Substitutions in a minibinder against an addiction module antidote-like protein

A surface that mixes hydrophobic and acidic side chains poses a chemical problem: a binder must cover the nonpolar groups without leaving the charged ones stripped of water and unpaired. This site on an addiction module antidote-like protein from Enterobacteriaceae presented such a mixture, with leucines and a methionine alongside glutamates and a glycine-containing loop. Every structure and outcome described here was computed, and none was measured.

Target sequence: MIGRMKNPPHPGGLIAETLEESGMSIRELAKRLDVAPSTLARLVNEQSAISAEMAIRLAAVIGGAPHLWLGMQMDYDIARAEKVVDISHLAPIDQQDTTESPAHH

Starting binder sequence: SKIEEILRNPNVPQDDKDDVQLALKFLRAGKIRAAYAIIAHMSVDVEDADTLDQVKGALEELGKKLEEQAAAAQ

Folding the sequences together gives this model.
Amino acid sequence: MIGRMKNPPHPGGLIAETLEESGMSIRELAKRLDVAPSTLARLVNEQSAISAEMAIRLAAVIGGAPHLWLGMQMDYDIARAEKVVDISHLAPIDQQDTTESPAHH
Amino acid sequence: SKIEEILRNPNVPQDDKDDVQLALKFLRAGKIRAAYAIIAHMSVDVEDADTLDQVKGALEELGKKLEEQAAAAQ
Repeated sequence: MIGRMKNPPHPGGLIAETLEESGMSIRELAKRLDVAPSTLARLVNEQSAISAEMAIRLAAVIGGAPHLWLGMQMDYDIARAEKVVDISHLAPIDQQDTTESPAHH
Repeated sequence: SKIEEILRNPNVPQDDKDDVQLALKFLRAGKIRAAYAIIAHMSVDVEDADTLDQVKGALEELGKKLEEQAAAAQ
């Protein structure tokens, strides 16, 4: 079972692979998707996130389900956020008490 | 094959079938990492989760065989 990637790819990478395999330009694929070429270019360059609307368009044109496209975006975003978000001072609401909390006095 | 069984099974949600078909497209094109990314995000929200896990395993095995074929051809 494959299920863990330490650096999950931005879904724009899947769009880039589609362009390479099909031989289409960004302009041609953007026309198929009914979006501006700049909108698609930003996704391919990982400069913007996939919206739900875009996920539906990508599923209709490239394939997969809309949840695939959004799930890839979500995993990418979580992986990036985990590198900078500090949760060492946070505790679960329903936590059994232990004495290991550094924020605890 | 197990993959063909899933694609023909009317009880498998269309969303899962769509993801399998896209993963296969990338596997056949030699885009192994793209296919693995799809496999990792496939939904398991079906009544037959064991069958879907077997399909994910079969797709991974196909990807490994294609990687071995590509390496041997070089």

The 74-residue binder met the target mainly through its second and third helices. Each step made one or two substitutions in the template, meaning the best design up to that point, and compared the variant with it.

The first step changed D to S at position 45, and predicted binding stayed about the same. Neither side chain made a persistent contact with the target from this position in helix 3. The starting design remained the template.

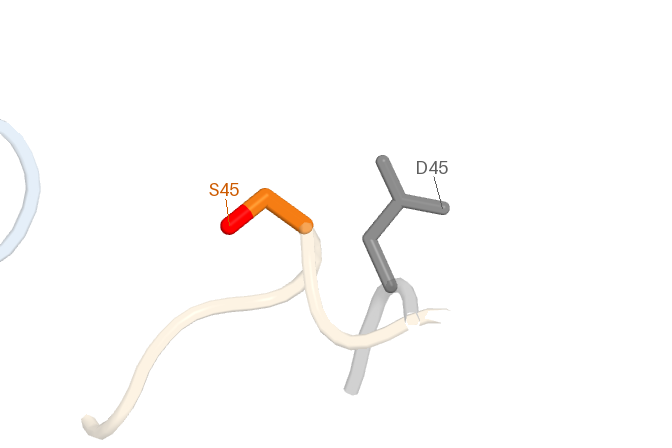
D to S at position 45, with the old side chain gray and the new one orange; target residues, blue in other close-ups, are too distant to appear. These views use one predicted model apiece and draw its polar contacts as dashes; only those that persist from model to model count as bonds in the text.

With L to F at position 22, in helix 2, the variant ranked level with the template. Leucine lay against target I62, G63 and G64, and the larger ring also reached target L14, L68 and W69, while binder K31 gained contact with target E21. There was evidently room for an aromatic group, but the wider contact brought no advantage and leucine stayed.

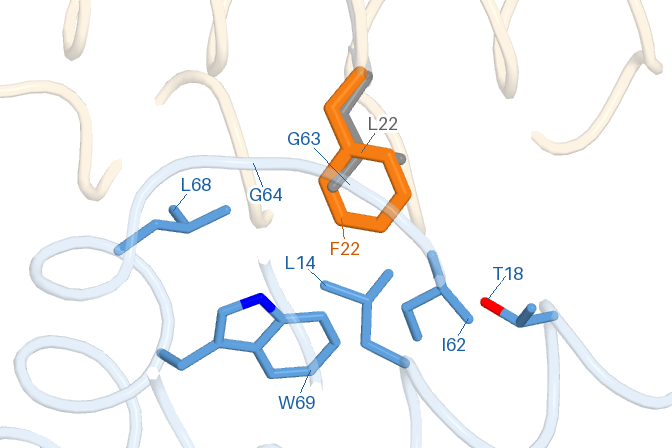
L to F at position 22, with target L14, T18, I62, G63, G64, L68 and W69.

Substituting D to V at position 53 left predicted binding essentially unchanged. This helix 4 position had no lasting contact with the target whether it was acidic or hydrophobic, and the substitution was not kept.

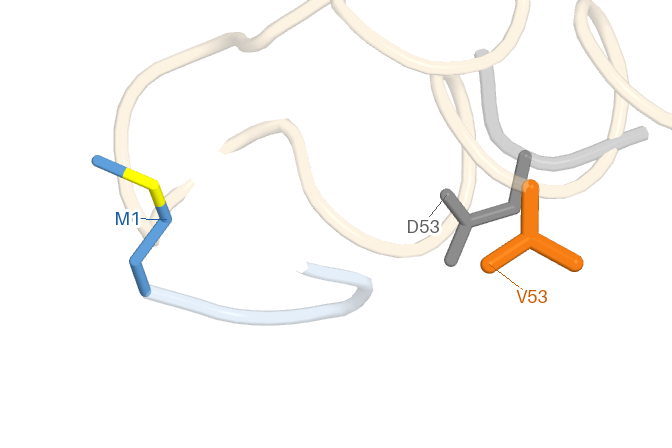
D to V at position 53, with target M1.

The next substitution, S to T at position 43, made little difference to the ranking. Threonine added a methyl group to a helix 3 residue that did not engage the target in either form. Binder K31 again picked up contact with target E21, but the template was retained.

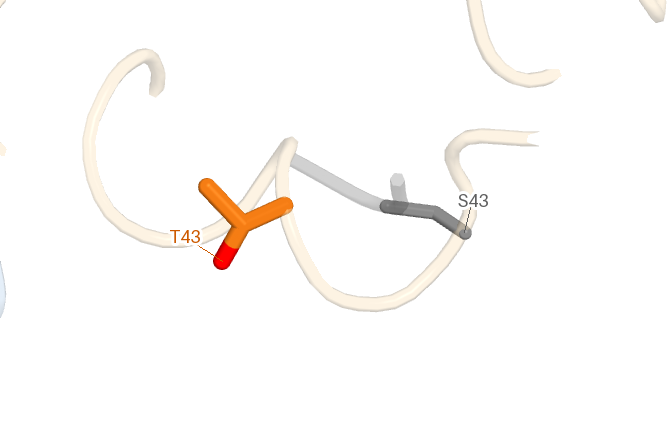
S to T at position 43, with the old binder superimposed on the new pose and no target residue in range.

Combining A to S at position 34 with H to Y at position 41, both in helix 3, gave a variant about as likely to bind, by the model. Alanine had only grazed target L14 and E17, whereas serine formed a hydrogen bond to E17, and binder K31 lost its salt bridge to that glutamate. Tyrosine kept histidine's contacts with target G71 and M72 and added H67 and L68, but exchanged the hydrogen bond to target D75 for one to the backbone of H67. Gains and losses may have cancelled, and neither substitution was carried forward.

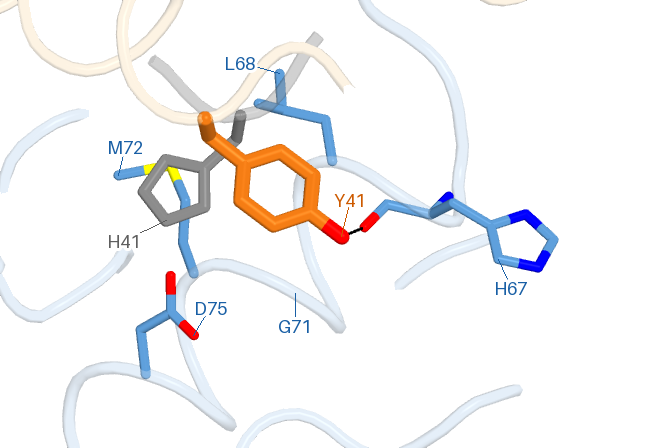
H to Y at position 41, with target H67, L68, G71, M72 and D75.

I to F at position 38 was predicted to weaken binding. The isoleucine, in helix 3, rested against target L14 and L68, while the variant could not be placed reliably on the target. A rigid ring may have been too bulky for the space beside these leucines, and isoleucine was retained.

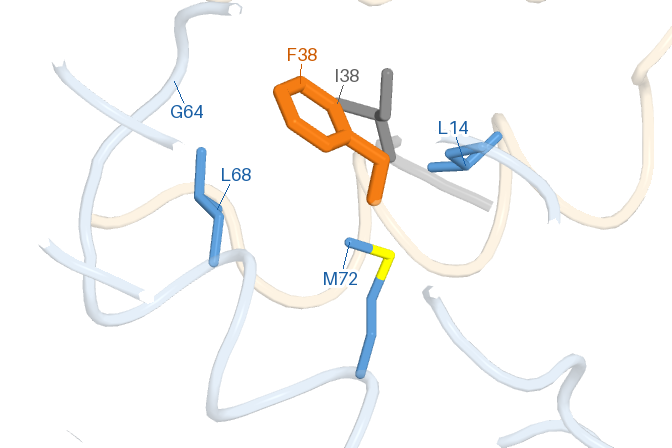
I to F at position 38, with target L14, G64, L68 and M72.

A variant carrying L to Q at position 22 and A to N at position 29 ranked far lower and was discarded. In the template, these helix 2 residues covered target I62, G63 and G64 and target E21, respectively. The variant had no dependable binding geometry. Burying a polar amide in place of leucine was a plausible cost, but its effect could not be separated from that of the asparagine.

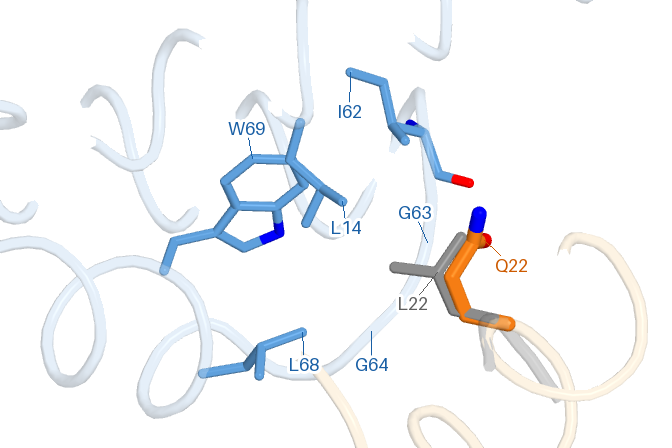
L to Q at position 22, with the variant superimposed on the earlier pose beside target L14, I62, G63, G64, L68 and W69.

When A to S at position 34 was paired with D to E at position 53, predicted binding hardly moved. Serine touched target L14 and hydrogen-bonded to E17, while position 53 still had no stable contact. Binder K31 once more lost its salt bridge to target E17, suggesting that serine and lysine competed for the same carboxylate. The template stood.

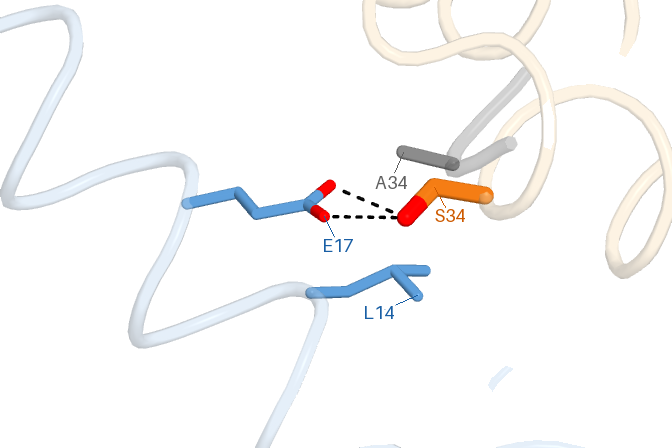
A to S at position 34, with target L14 and E17.

After F to N at position 26, predicted binding was weaker. The phenylalanine ring had extended from helix 2 over target L14 and E17, and the variant's position on the target was uncertain. A small polar amide probably could not replace that broad nonpolar surface, and it was not adopted.

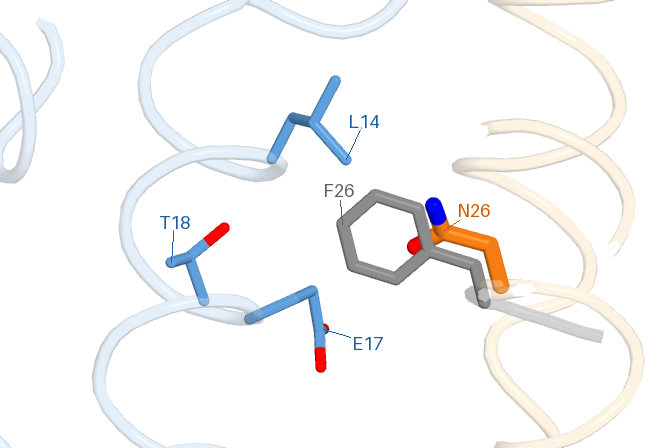
F to N at position 26, with target L14, E17 and T18.

L to R at position 52 was predicted to strengthen binding greatly. Neither residue made steady contact with the target from helix 4, although elsewhere binder Y36 now met target M5 and binder L59 met target I2. Direct contacts therefore did not explain the gain. Arginine may have altered how helix 4 sat, or made the binder's charge better suited to an acidic site. This variant became the template.

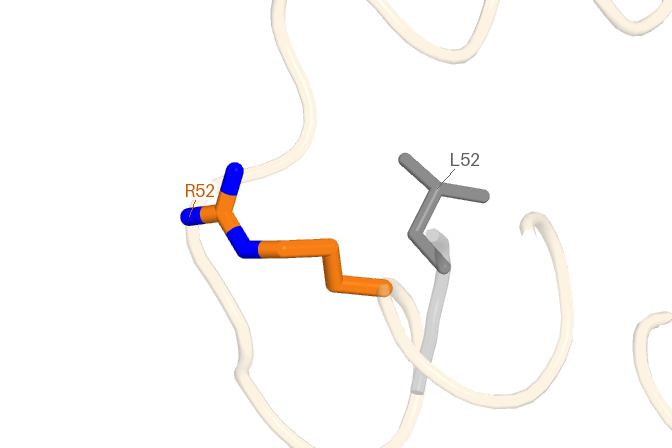
L to R at position 52, with the old binder superimposed on the new pose and no target residue near enough to draw.

On this template, I to L at position 38 made the design far less likely to bind, by the model. Isoleucine had fitted against target L14 and L68, but no reliable complex emerged with leucine, which was rejected. The two side chains are isomers that differ in where they branch. Taken with the phenylalanine result, this suggested that the position required a particular shape as well as hydrophobicity.

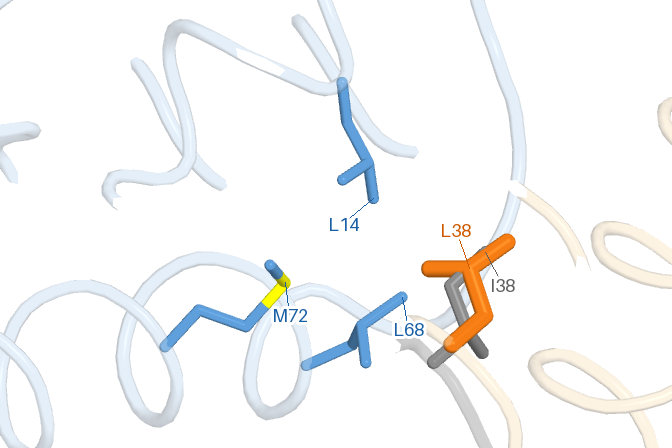
I to L at position 38, with target L14, L68 and M72.

Together, K to G at position 31 and A to G at position 40 ranked lower. The loop lysine had formed salt bridges with target E17 and E20 and touched E21, whereas glycine scarcely reached E17. In helix 3, alanine's contact with target M5 gave way to a marginal one with G3. Binder Y36 also lost target M5, although binder A34 gained target L14. Lost charge pairing, lost packing and a more flexible backbone could each have contributed, and both glycines were dropped.

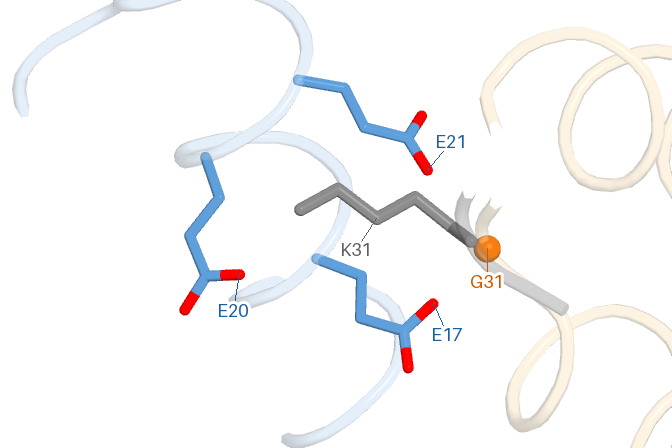
K to G at position 31, with target E17, E20 and E21.

H to L at position 41 gave weaker predicted binding. Leucine preserved the contacts with target L68, G71 and M72 but could not make histidine's hydrogen bond to target D75. Tyrosine, tolerated earlier in a paired substitution, had found another hydrogen-bond partner, so the position seemed to favor a side chain able both to pack and to donate such a bond. Histidine stayed.

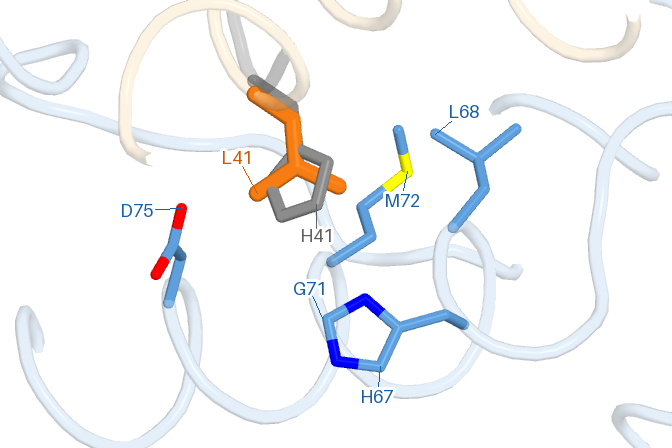
H to L at position 41, with target H67, L68, G71, M72 and D75.

With F to H at position 26, the design ranked far lower. Histidine kept contact with target E17 and hydrogen-bonded to E21, but no longer touched target L14. Binder L22 also lost target G63, while binder A37 gained target M5. As with asparagine, a more polar group appeared to be poor cover for the target leucine, even with a new hydrogen bond, and phenylalanine remained.

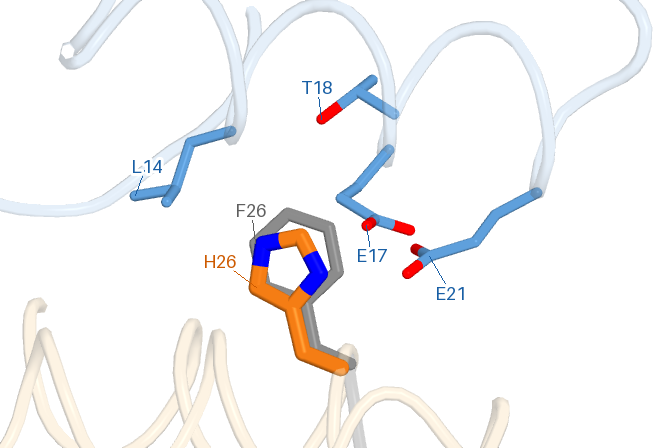
F to H at position 26, with target L14, E17, T18 and E21.

The next step combined D to N at position 19 with K to R at position 25, both in helix 2, and predicted binding was stronger. Asparagine retained aspartate's hydrogen bond to the backbone of target A65 and its contact with L68. Lysine had only brushed target E21 and I62, whereas arginine hydrogen-bonded to the backbone of I62. The benefit could have come from that bond, from removing a negative charge beside a hydrophobic residue, or from both. The pair joined R52 in the template.

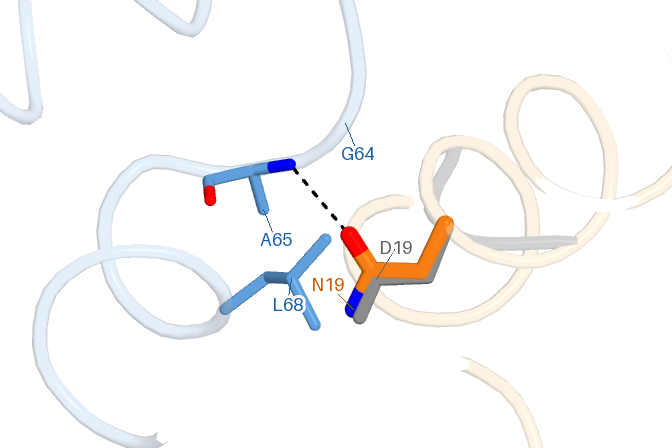
D to N at position 19, with target G64, A65 and L68.

K to N at position 31 left the design less likely to bind, by the model. Asparagine touched target E17 but could not reproduce lysine's salt bridges with E17 and E20. Elsewhere, binder R33 gained a hydrogen bond to the backbone of target N7 and binder A34 met target L14, while binder A40 lost target M5. The result was consistent with a need for positive charge in this loop, and lysine was kept.

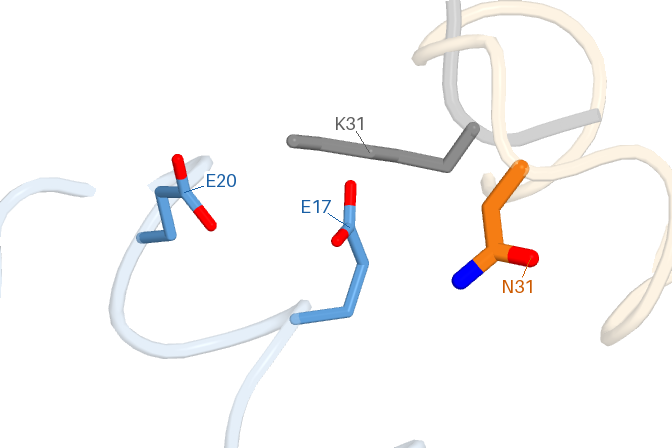
K to N at position 31, with target E17 and E20.

D to T at position 15, made together with K to L at position 56, lowered the ranking. In helix 2, threonine lay against target A65 as aspartate had. In helix 4, leucine gave up lysine's contact with target I2. Binder K31 also lost its packing against target E20, while binder Y36 gained a hydrogen bond to the backbone of target G3. These shifts did not establish which substitution was responsible, and neither was retained.

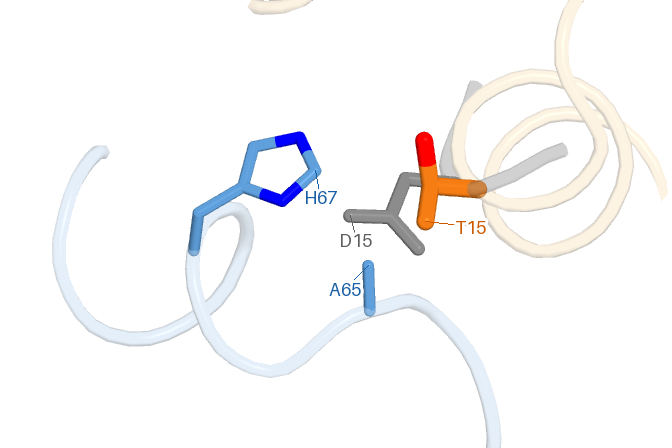
D to T at position 15, with target A65 and H67.

D to S at position 45 was then made in the template carrying N19, R25 and R52, and predicted binding was much stronger. Neither residue contacted the target consistently, and binder K56 lost its contact with target I2, so the contacts offered no explanation. Removing negative charge may have helped near an acidic target, but any such benefit depended on the surrounding sequence, since the same substitution had been neutral in the starting design. Serine was carried forward.

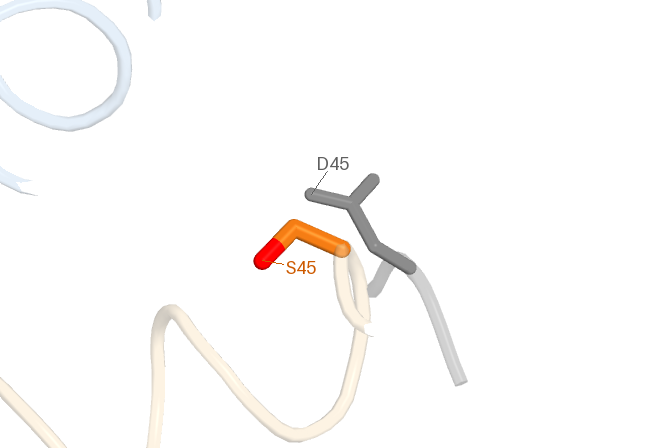
D to S at position 45, with no target residue close enough to show.

L to M at position 22 left the ranking about where it was. Leucine in this template touched target G64, and the more flexible methionine also reached target I62, G63 and W69, while binder F26 lost target L14. Like phenylalanine, methionine was an acceptable hydrophobic alternative without a clear benefit, and leucine stayed.

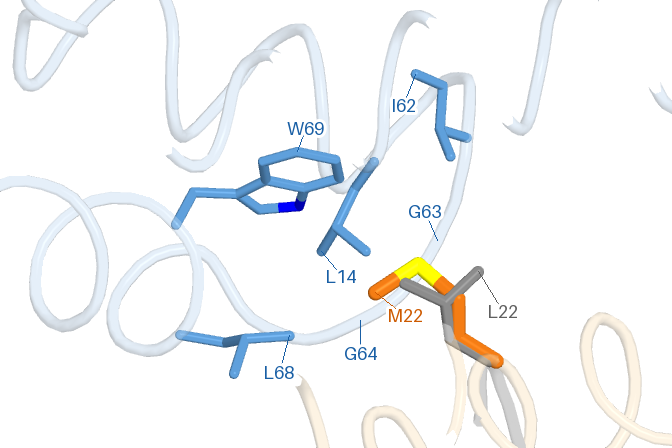
L to M at position 22, with target L14, I62, G63, G64, L68 and W69.

The best design overall carried D to N at position 19, K to R at position 25, D to S at position 45 and L to R at position 52. It ranked far higher than the starting design, and its interface was predicted with confidence.

Final binder sequence: SKIEEILRNPNVPQDDKDNVQLALRFLRAGKIRAAYAIIAHMSVSVEDADTRDQVKGALEELGKKLEEQAAAAQ

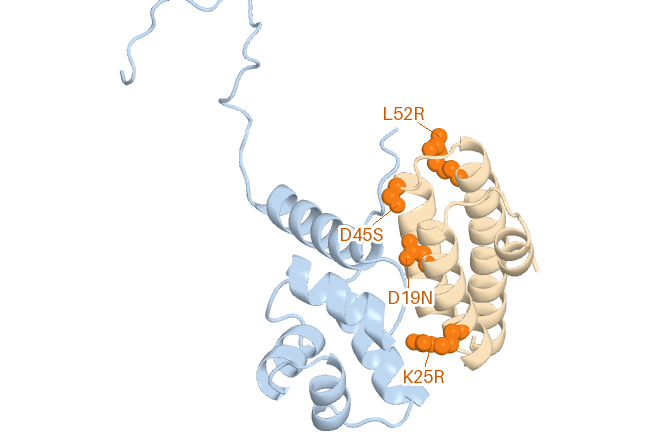
The whole final complex, with the target pale blue, the binder pale orange and the side chains that differ from the start as orange spheres.

The predictions favored a binder with a closely fitted hydrophobic center: phenylalanine at position 26 over target L14, and isoleucine at position 38 against target L14 and L68. Position 22, beside the target's glycine loop, was more permissive and accepted leucine, phenylalanine or methionine. Around this center, they favored lysine at position 31 for target E17 and E20, and a side chain at position 41 that could both pack and hydrogen-bond, as histidine did with target M72 and D75. Binder N19 and R25 were favored as a pair, bonding to the target backbone at A65 and I62, with the arginine also forming a salt bridge to target E21 in the final complex.

Away from direct contact, the predictions preferred arginine at position 52 and, in the later template, serine at position 45, both of which made the binder's net charge more positive. The changes to avoid, by the model, were a polar residue at position 26, a differently shaped hydrophobic residue at position 38, polar amides at positions 22 and 29 together, the pairing of threonine at position 15 with leucine at position 56, a purely nonpolar side chain at position 41, and loss of the positive charge at position 31.